Editing a minibinder against a bS18 acetyltransferase

Our target is the [ribosomal protein bS18]-alanine N-acetyltransferase from an unclassified member of the Spirochaetota.

Target sequence: MSKNSSTMSPVIRKATADDLESICRIEQEGQGRWSRIQFADELKLNFSRVYVIEDGGAVIGFAVAWIVADEIQLNNIGIKKEFRRRGLGTLIMNKIIMHPDDAGPRKKIYLEVSAQNKPAILFYRNNGFIEMGRRKNYYDSIDAILMERELRT

Starting binder: MEDLTPKEEYEQAKKIVREYLPDITEEQLKFIADRLKRFFRRYIDYGYFYEKASEFIYAFYKNVVKQ

Backbone model:
Amino acid sequence: MSKNSSTMSPVIRKATADDLESICRIEQEGQGRWSRIQFADELKLNFSRVYVIEDGGAVIGFAVAWIVADEIQLNNIGIKKEFRRRGLGTLIMNKIIMHPDDAGPRKKIYLEVSAQNKPAILFYRNNGFIEMGRRKNYYDSIDAILMERELRT
Amino acid sequence: MEDLTPKEEYEQAKKIVREYLPDITEEQLKFIADRLKRFFRRYIDYGYFYEKASEFIYAFYKNVVKQ
């Protein structure tokens, strides 16, 4: 692999408070549902994992997940707009699944997604998630679709 | 049984948390219940939900005690 052909490779690492501004800017490009305070609170929680994707010193993606018992709850994921459709969402999801901090193997990963968010639903299906149910009016008058993926060792 | 509204899910979550943690503050109860209610619809059978609930409640509780 030539150093000159790819100036940088994406690196996934745990977020710190210094990443909050970048995470918030990426969130605003997407659903925009999470505030800075919500992200800051996640950094304080023992069961929460906040990861960033860094490329060339710039944060270009993030994910927030809860790891409780043998389960993972994917709470938020965002990729900077100009870096979408390059497999980065799958890359950070796999980091959460395959390198769980402080824990043994996980059996399932869960998420909720707006029934109107077709691109995200397709992305999750392509990553092995299946629909398991719905929560009515979870997003005001819009249903949330519950999705899960069984994890293999 | 009727489907629960989000508000009714929250009230039921508070009730369940109090069964396991009777002496926590209202602020601690809100923190745990807000997070617990996200799991209600995963478990069609409420009996199975109760089996899992203590694991989630104590995981959340460890965070509020340290804060």

All the structures here are computed rather than measured, so take every effect on binding as a prediction.

We begin with K37F, in the binder's second helix, and the prediction is no real gain and no real loss. The starting design cannot be placed on the target with confidence, and the new phenylalanine finds no lasting contact. The starting design remains our reference, the best design so far, on which each mutant is built.

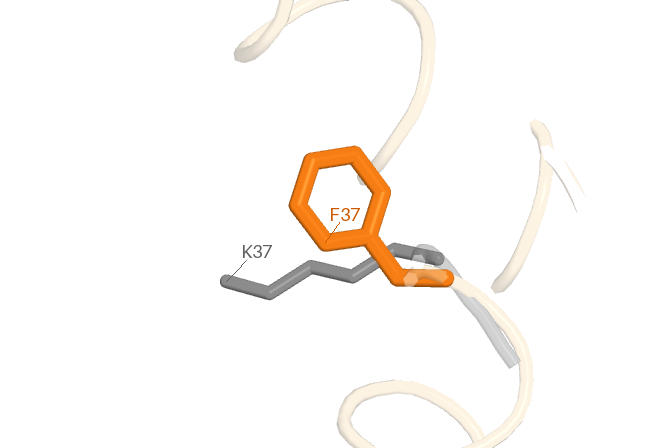
K37F, with no target residue near enough to draw; the close-ups show old side chains in gray, new ones in orange and target residues in blue. In every panel, a dashed line is a polar contact in that particular model; the text follows the consensus of the predictions, so the two can differ.

Next is E9K, in the first helix, and predicted affinity declines from the reference. The edit reverses a charge, but neither version settles into a reliable pose, so contacts cannot tell us why. We keep E9.

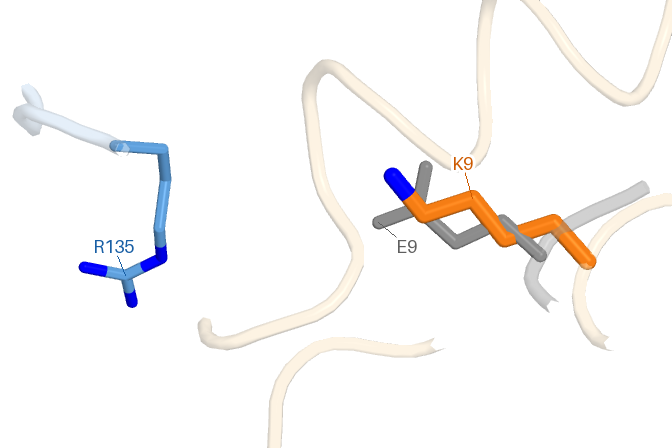
E9K, shown with the target's R135.

Pairing E9K with F31Y, which adds a hydroxyl to a ring in the second helix, leaves the modelled hold on the target looser. Again there is no dependable pose. E9K is unfavorable by itself, so we learn little about the tyrosine, and we take neither edit.

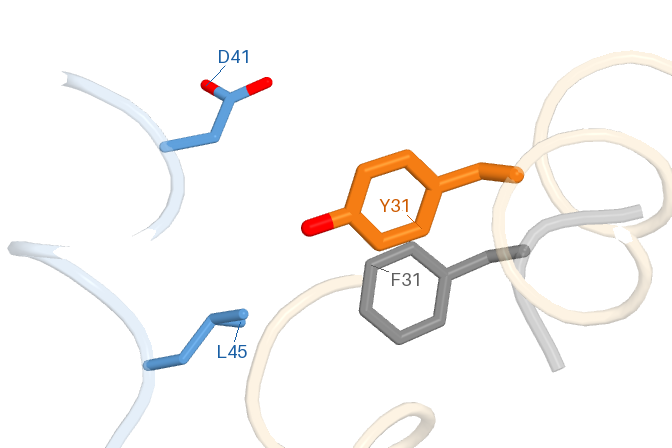
F31Y, shown with the target's D41 and L45.

Introduced together in the third helix, K52R and N63Q are a predicted improvement for binding. Now we have a pose to read. R52 forms salt bridges with the target's D70 and E71, an acidic pair well suited to arginine's broad, positively charged tip. Q63 hydrogen-bonds to the backbone of the target's K44 and N46 and lies against L45, N46 and F47. The two edits may pin the helix at separate points, though we cannot divide the credit. This becomes the reference.

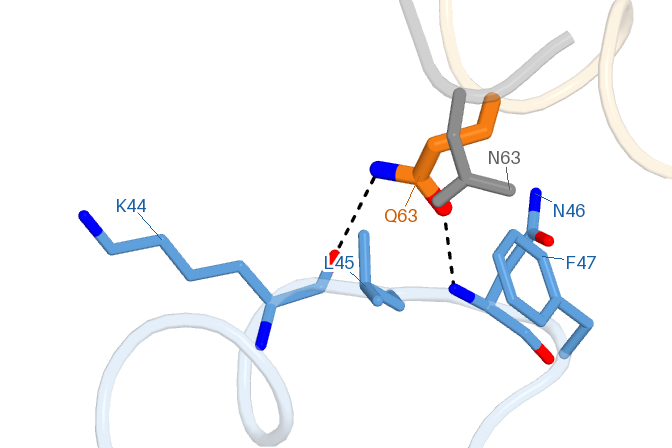
N63Q, shown with the target's K44, L45, N46 and F47.

What R35Y and Y43R produce in the model is tighter binding. In the second helix, Y35 keeps the arginine's contacts with the target's F47 and W66 and adds L45; a ring is a natural partner for such a hydrophobic patch. In the following loop, Y43 hydrogen-bonds to the target's E71, whereas R43 makes a salt bridge there, rests on Y110 and forms a backbone hydrogen bond with R135.

The neighbors adjust too. The binder's F39 picks up the target's V68, and R42 trades a hydrogen bond to Q73 for packing and a salt bridge with E112, while R38 loses its bond to N75. We carry both edits forward.

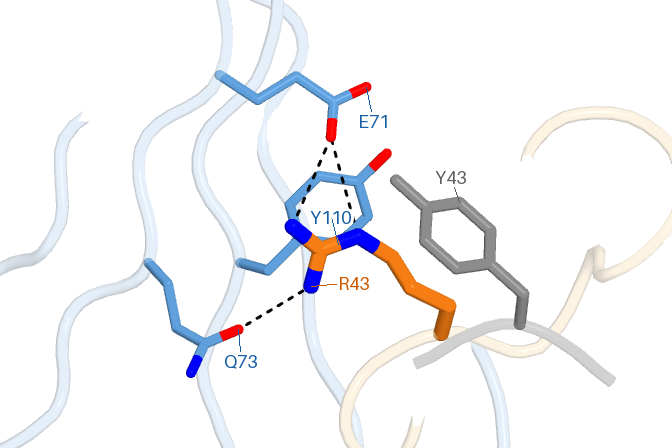
Y43R, with the old binder laid onto the new pose, shown with the target's E71, Q73 and Y110.

Next to the reference, V65K, near the end of the third helix, is predicted to bind better. Neither side chain touches the target consistently, so the contacts offer no explanation. Lysine may simply suit an exposed helical position better than valine does. K65 joins the reference.

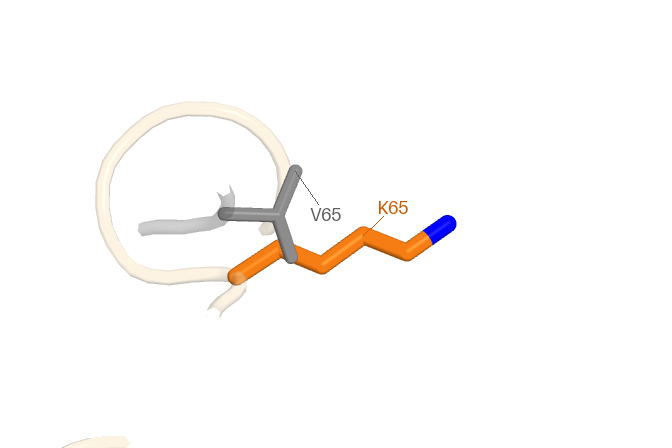
V65K, with no target residue near enough to draw.

The mutant with P6G and F39V is one to drop, predicted to bind far worse. The binder's P6, in the first helix, has no steady partner, but F39, in the second, sits against the target's V68. After the edits, no pose is reliable. Shrinking that ring could leave a gap at the interface, although a flexible glycine might also unsettle the first helix.

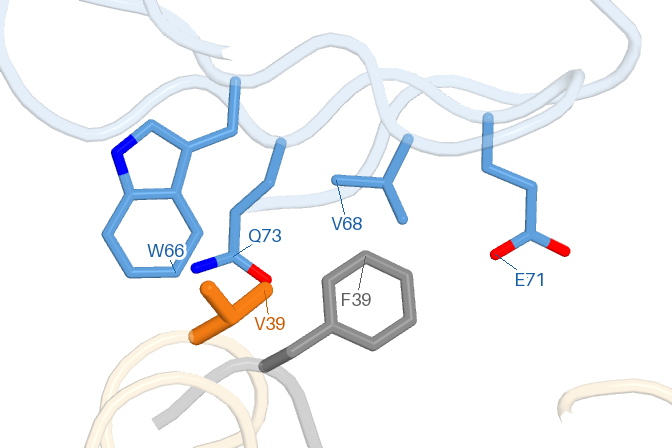
F39V, laid onto the earlier design's pose, shown with the target's W66, V68, E71 and Q73.

With D3N and T5D, predicted affinity shows essentially no departure from the reference. These edits move a negative charge along the binder's opening loop, where neither position engages the target steadily, before or after. The reference stays as it is.

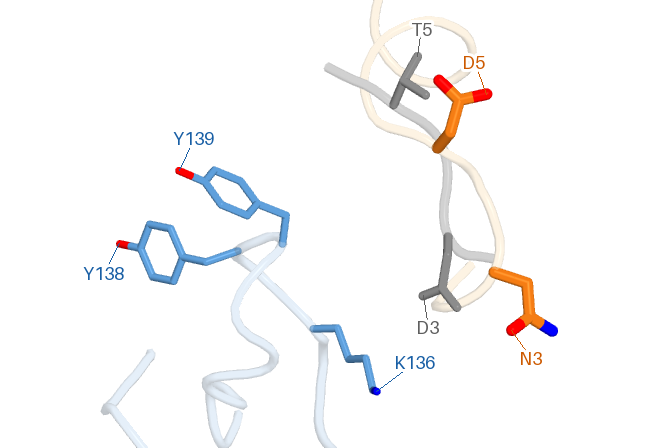
D3N and T5D, shown with the target's K136, Y138 and Y139.

Y35R and Q63N, both returns to starting residues, leave the computed hold far looser. Of the target's L45, F47 and W66, R35 retains only W66. The shorter N63 still bonds to the target's N46 but loses the backbone of K44. The binder's F31, F39 and F56 also lose packing contacts, although F60 gains W66. Hydrophobic coverage and reach both plausibly matter, and we keep Y35 and Q63.

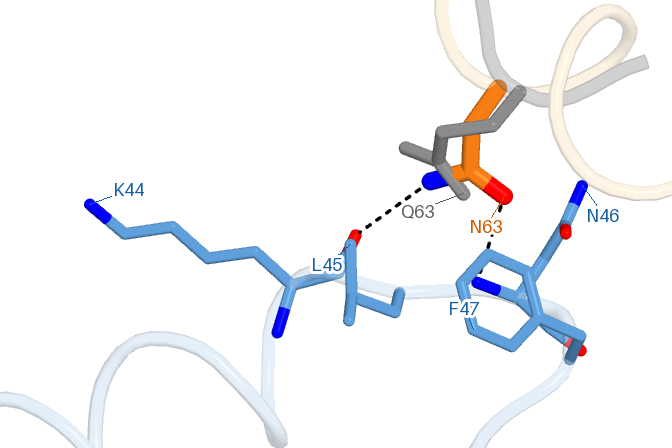
Q63N, shown with the target's K44, L45, N46 and F47.

Brought in together, R42K and A59V are an improvement for predicted binding. At the end of the second helix, K42 preserves the arginine's salt bridge with the target's E112 and its packing against Q73 and E112, while adding contact with L111 and a hydrogen bond to N75. In the third helix, A59 only grazes the target's V68 and A69, whereas V59 nestles against F47 and V68. A slimmer cation and a fuller hydrophobic side chain may each fit better. Both enter the reference.

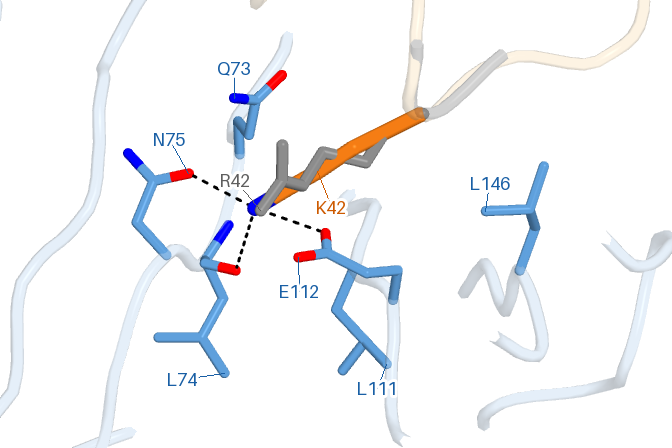
R42K, shown with the target's Q73, L74, N75, L111, E112 and L146.

What R52H produces is far weaker predicted binding. The binder's R52 bridges to the target's D70 and E71, despite the like charge of K107 nearby. Histidine is shorter and mostly neutral, and it holds no steady contact. Because this edit comes alone, it is good evidence that the acidic pair favors a long, positive side chain. R52 stays.

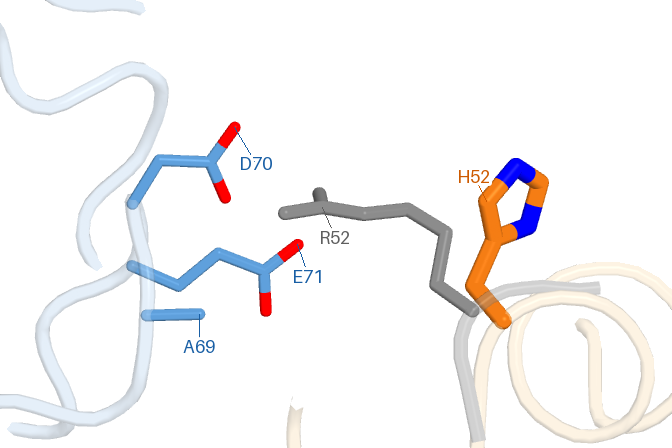
R52H, shown with the target's A69, D70 and E71.

Compared with the reference, the mutant carrying F49W and F60Y is expected to bind far worse. In the third helix, F49 lies against the target's E71 and Y110, and F60 against F47 and V68. With the replacements, the pose becomes uncertain. The larger ring may crowd its site, or the hydroxyl may sit poorly among hydrophobic neighbors. Both phenylalanines remain.

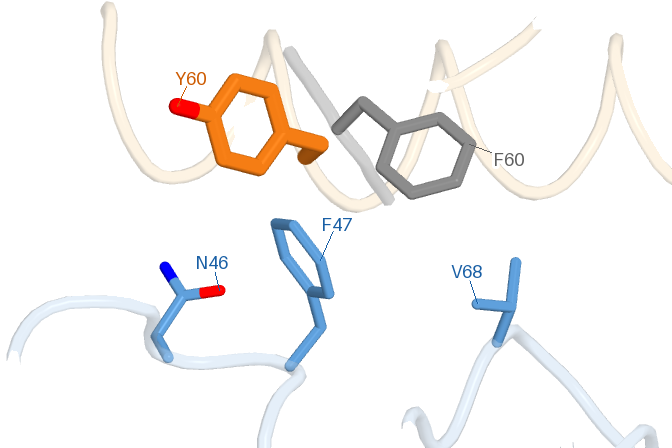
F60Y, laid onto the earlier design's pose, shown with the target's N46, F47 and V68.

The K42G and Q63N mutant is modelled as a weaker binder, so we drop it. Glycine gives up all of lysine's interactions, merely brushing the target's Y110, R135 and L146, and N63 again misses the K44 backbone. The binder's R41 takes over the salt bridge with E112, perhaps cushioning the loss, but both it and R43 lose their backbone hydrogen bonds with the target's R135.

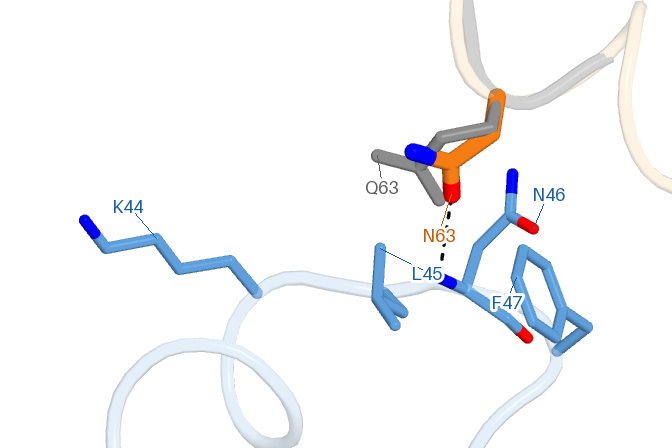
Q63N, shown with the target's K44, L45, N46 and F47.

For R43T with V59Y, computed affinity falls far below the reference. The binder's R43, which by now bonds to the target's Q73 and R135 and rests on Y110, gives way to a short threonine with no stable partner. Y59 touches the target's V68 and A69 but loses F47, perhaps being too bulky for valine's place. The binder's K42, Y46 and F56 lose contacts too. We take neither edit.

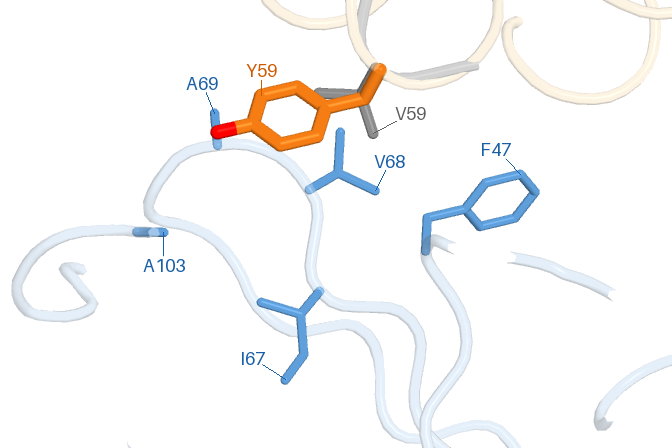
V59Y, shown with the target's F47, I67, V68, A69 and A103.

Y35W and F60W leave the predicted grip on the target much looser. The binder's Y35 covers the target's L45, F47 and W66, and F60 meets F47 and V68. With tryptophan at both positions, the model finds no convincing placement. Two larger rings converging on F47 may be more than this patch can accommodate, so we keep the smaller ones.

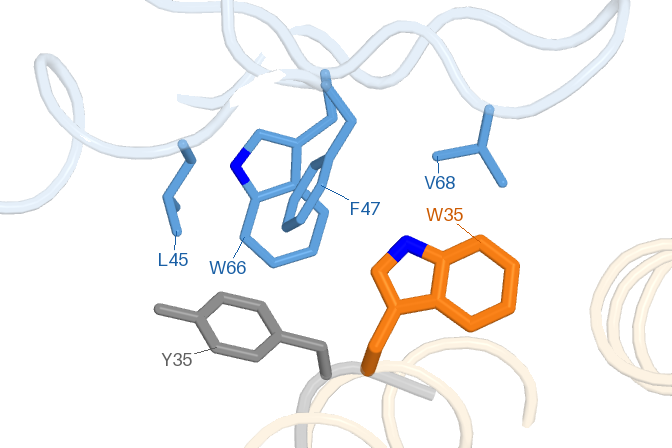
Y35W, laid onto the earlier design's pose, shown with the target's L45, F47, W66 and V68.

Introduced into the third helix, F56K and K62R are a large setback for predicted binding. The binder's F56 spans the target's V68, A69 and E71, while K62 scarcely reaches N46. The mutant has no trustworthy pose. Replacing a well-packed ring with a charge is the likelier cause, though the pair does not prove it. We discard both.

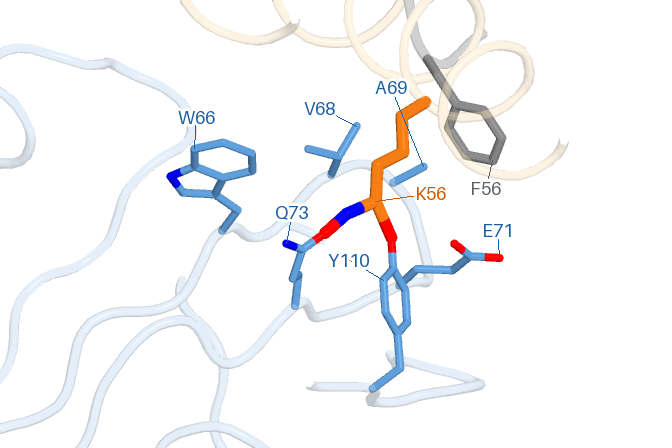
F56K, shown with the target's W66, V68, A69, E71, Q73 and Y110.

What K42E and Y46F yield in the model is much weaker binding. Glutamate puts a negative charge where lysine pairs with the target's E112; it loses lysine's partners and lies against R135 instead. At the start of the third helix, F46 lacks the hydroxyl of Y46 and loses the hydrogen bond to the target's R135. The binder's R41 and R43 lose hydrogen bonds as well, suggesting that this whole polar network is disturbed. Neither edit is kept.

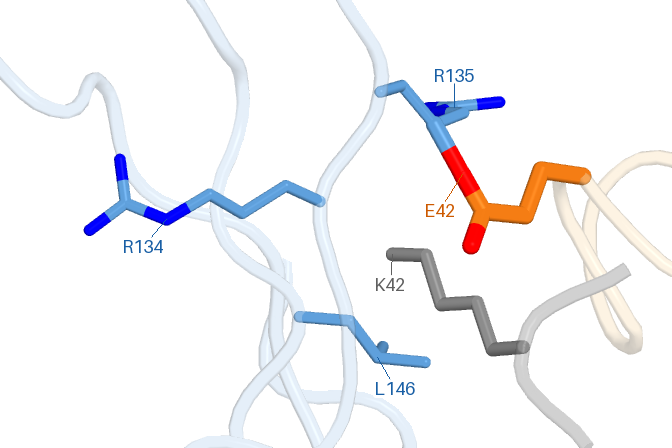
K42E, with the old binder laid onto the new pose, shown with the target's R134, R135 and L146.

Against the reference, F40G is predicted to bind far worse. The binder's F40 makes only glancing contact with the target's R135, yet the mutant has no reliable pose. That contact hardly explains so large an effect. The ring may support the binder's own fold, or glycine may weaken the second helix. F40 stays.

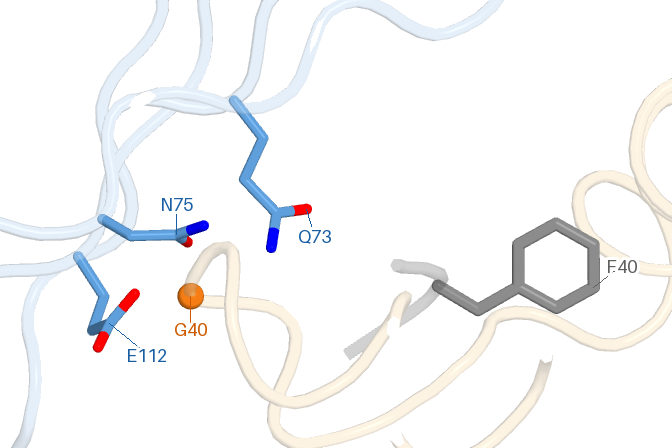
F40G, laid onto the earlier design's pose, shown with the target's Q73, N75 and E112.

D45S is one to drop, with far worse predicted binding. Neither side chain at this loop position has a steady target contact, but the neighbors rearrange. The binder's R41 swaps its backbone hydrogen bond with the target's R135 for a salt bridge with E112, F39 gains Q73, and K42 loses its packing on Q73 and L111. The aspartate may help shape the loop that positions these residues.

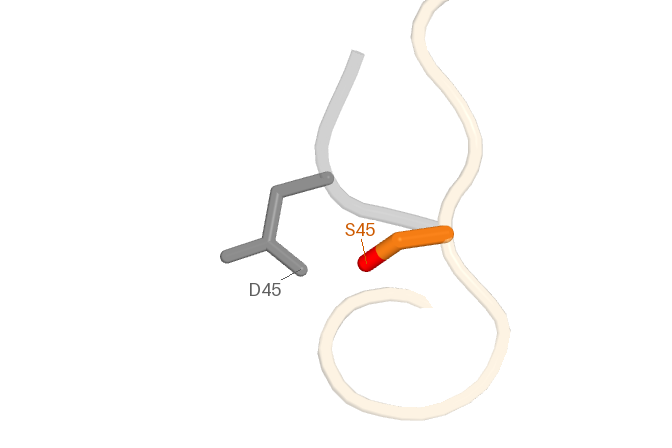
D45S, with the old binder laid onto the new pose and no target residue near enough to draw.

Our best design, then, carries R35Y, R42K, Y43R, K52R, A59V, N63Q and V65K. It has a confidently modelled interface and is predicted to bind far better than the starting design.

Final binder: MEDLTPKEEYEQAKKIVREYLPDITEEQLKFIADYLKRFFRKRIDYGYFYERASEFIYVFYKQVKKQ

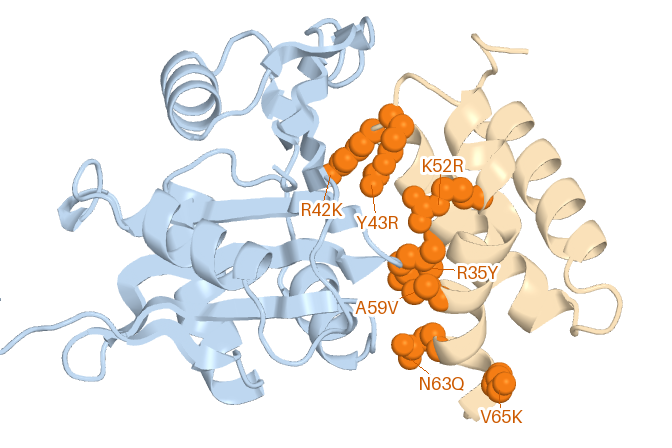
The whole final complex, with the target in pale blue, the binder in pale orange and side chains that differ from the start as orange spheres.

So what does this target want? The predictions favor close hydrophobic packing over its L45, F47, W66 and V68, supplied by the binder's F31, Y35, F39, F56, V59 and F60, with F49 resting on the target's Y110. They favor long, positive side chains on the binder: R52 for the target's D70 and E71, K42 for E112 and N75, and R43 for Q73 and Y110. They also favor well-placed hydrogen bonds, with the binder's Q63 reaching the target's K44 and N46 backbone, and Y46 meeting R135.

They disfavor shortening the binder's positive side chains to neutral ones, reversing the charge at 42, enlarging the well-fitted hydrophobic residues, or replacing the rings with small or charged ones, though much of that evidence comes from paired edits. And they favor keeping the binder's F40 and D45, which appear to matter despite hardly meeting the target at all.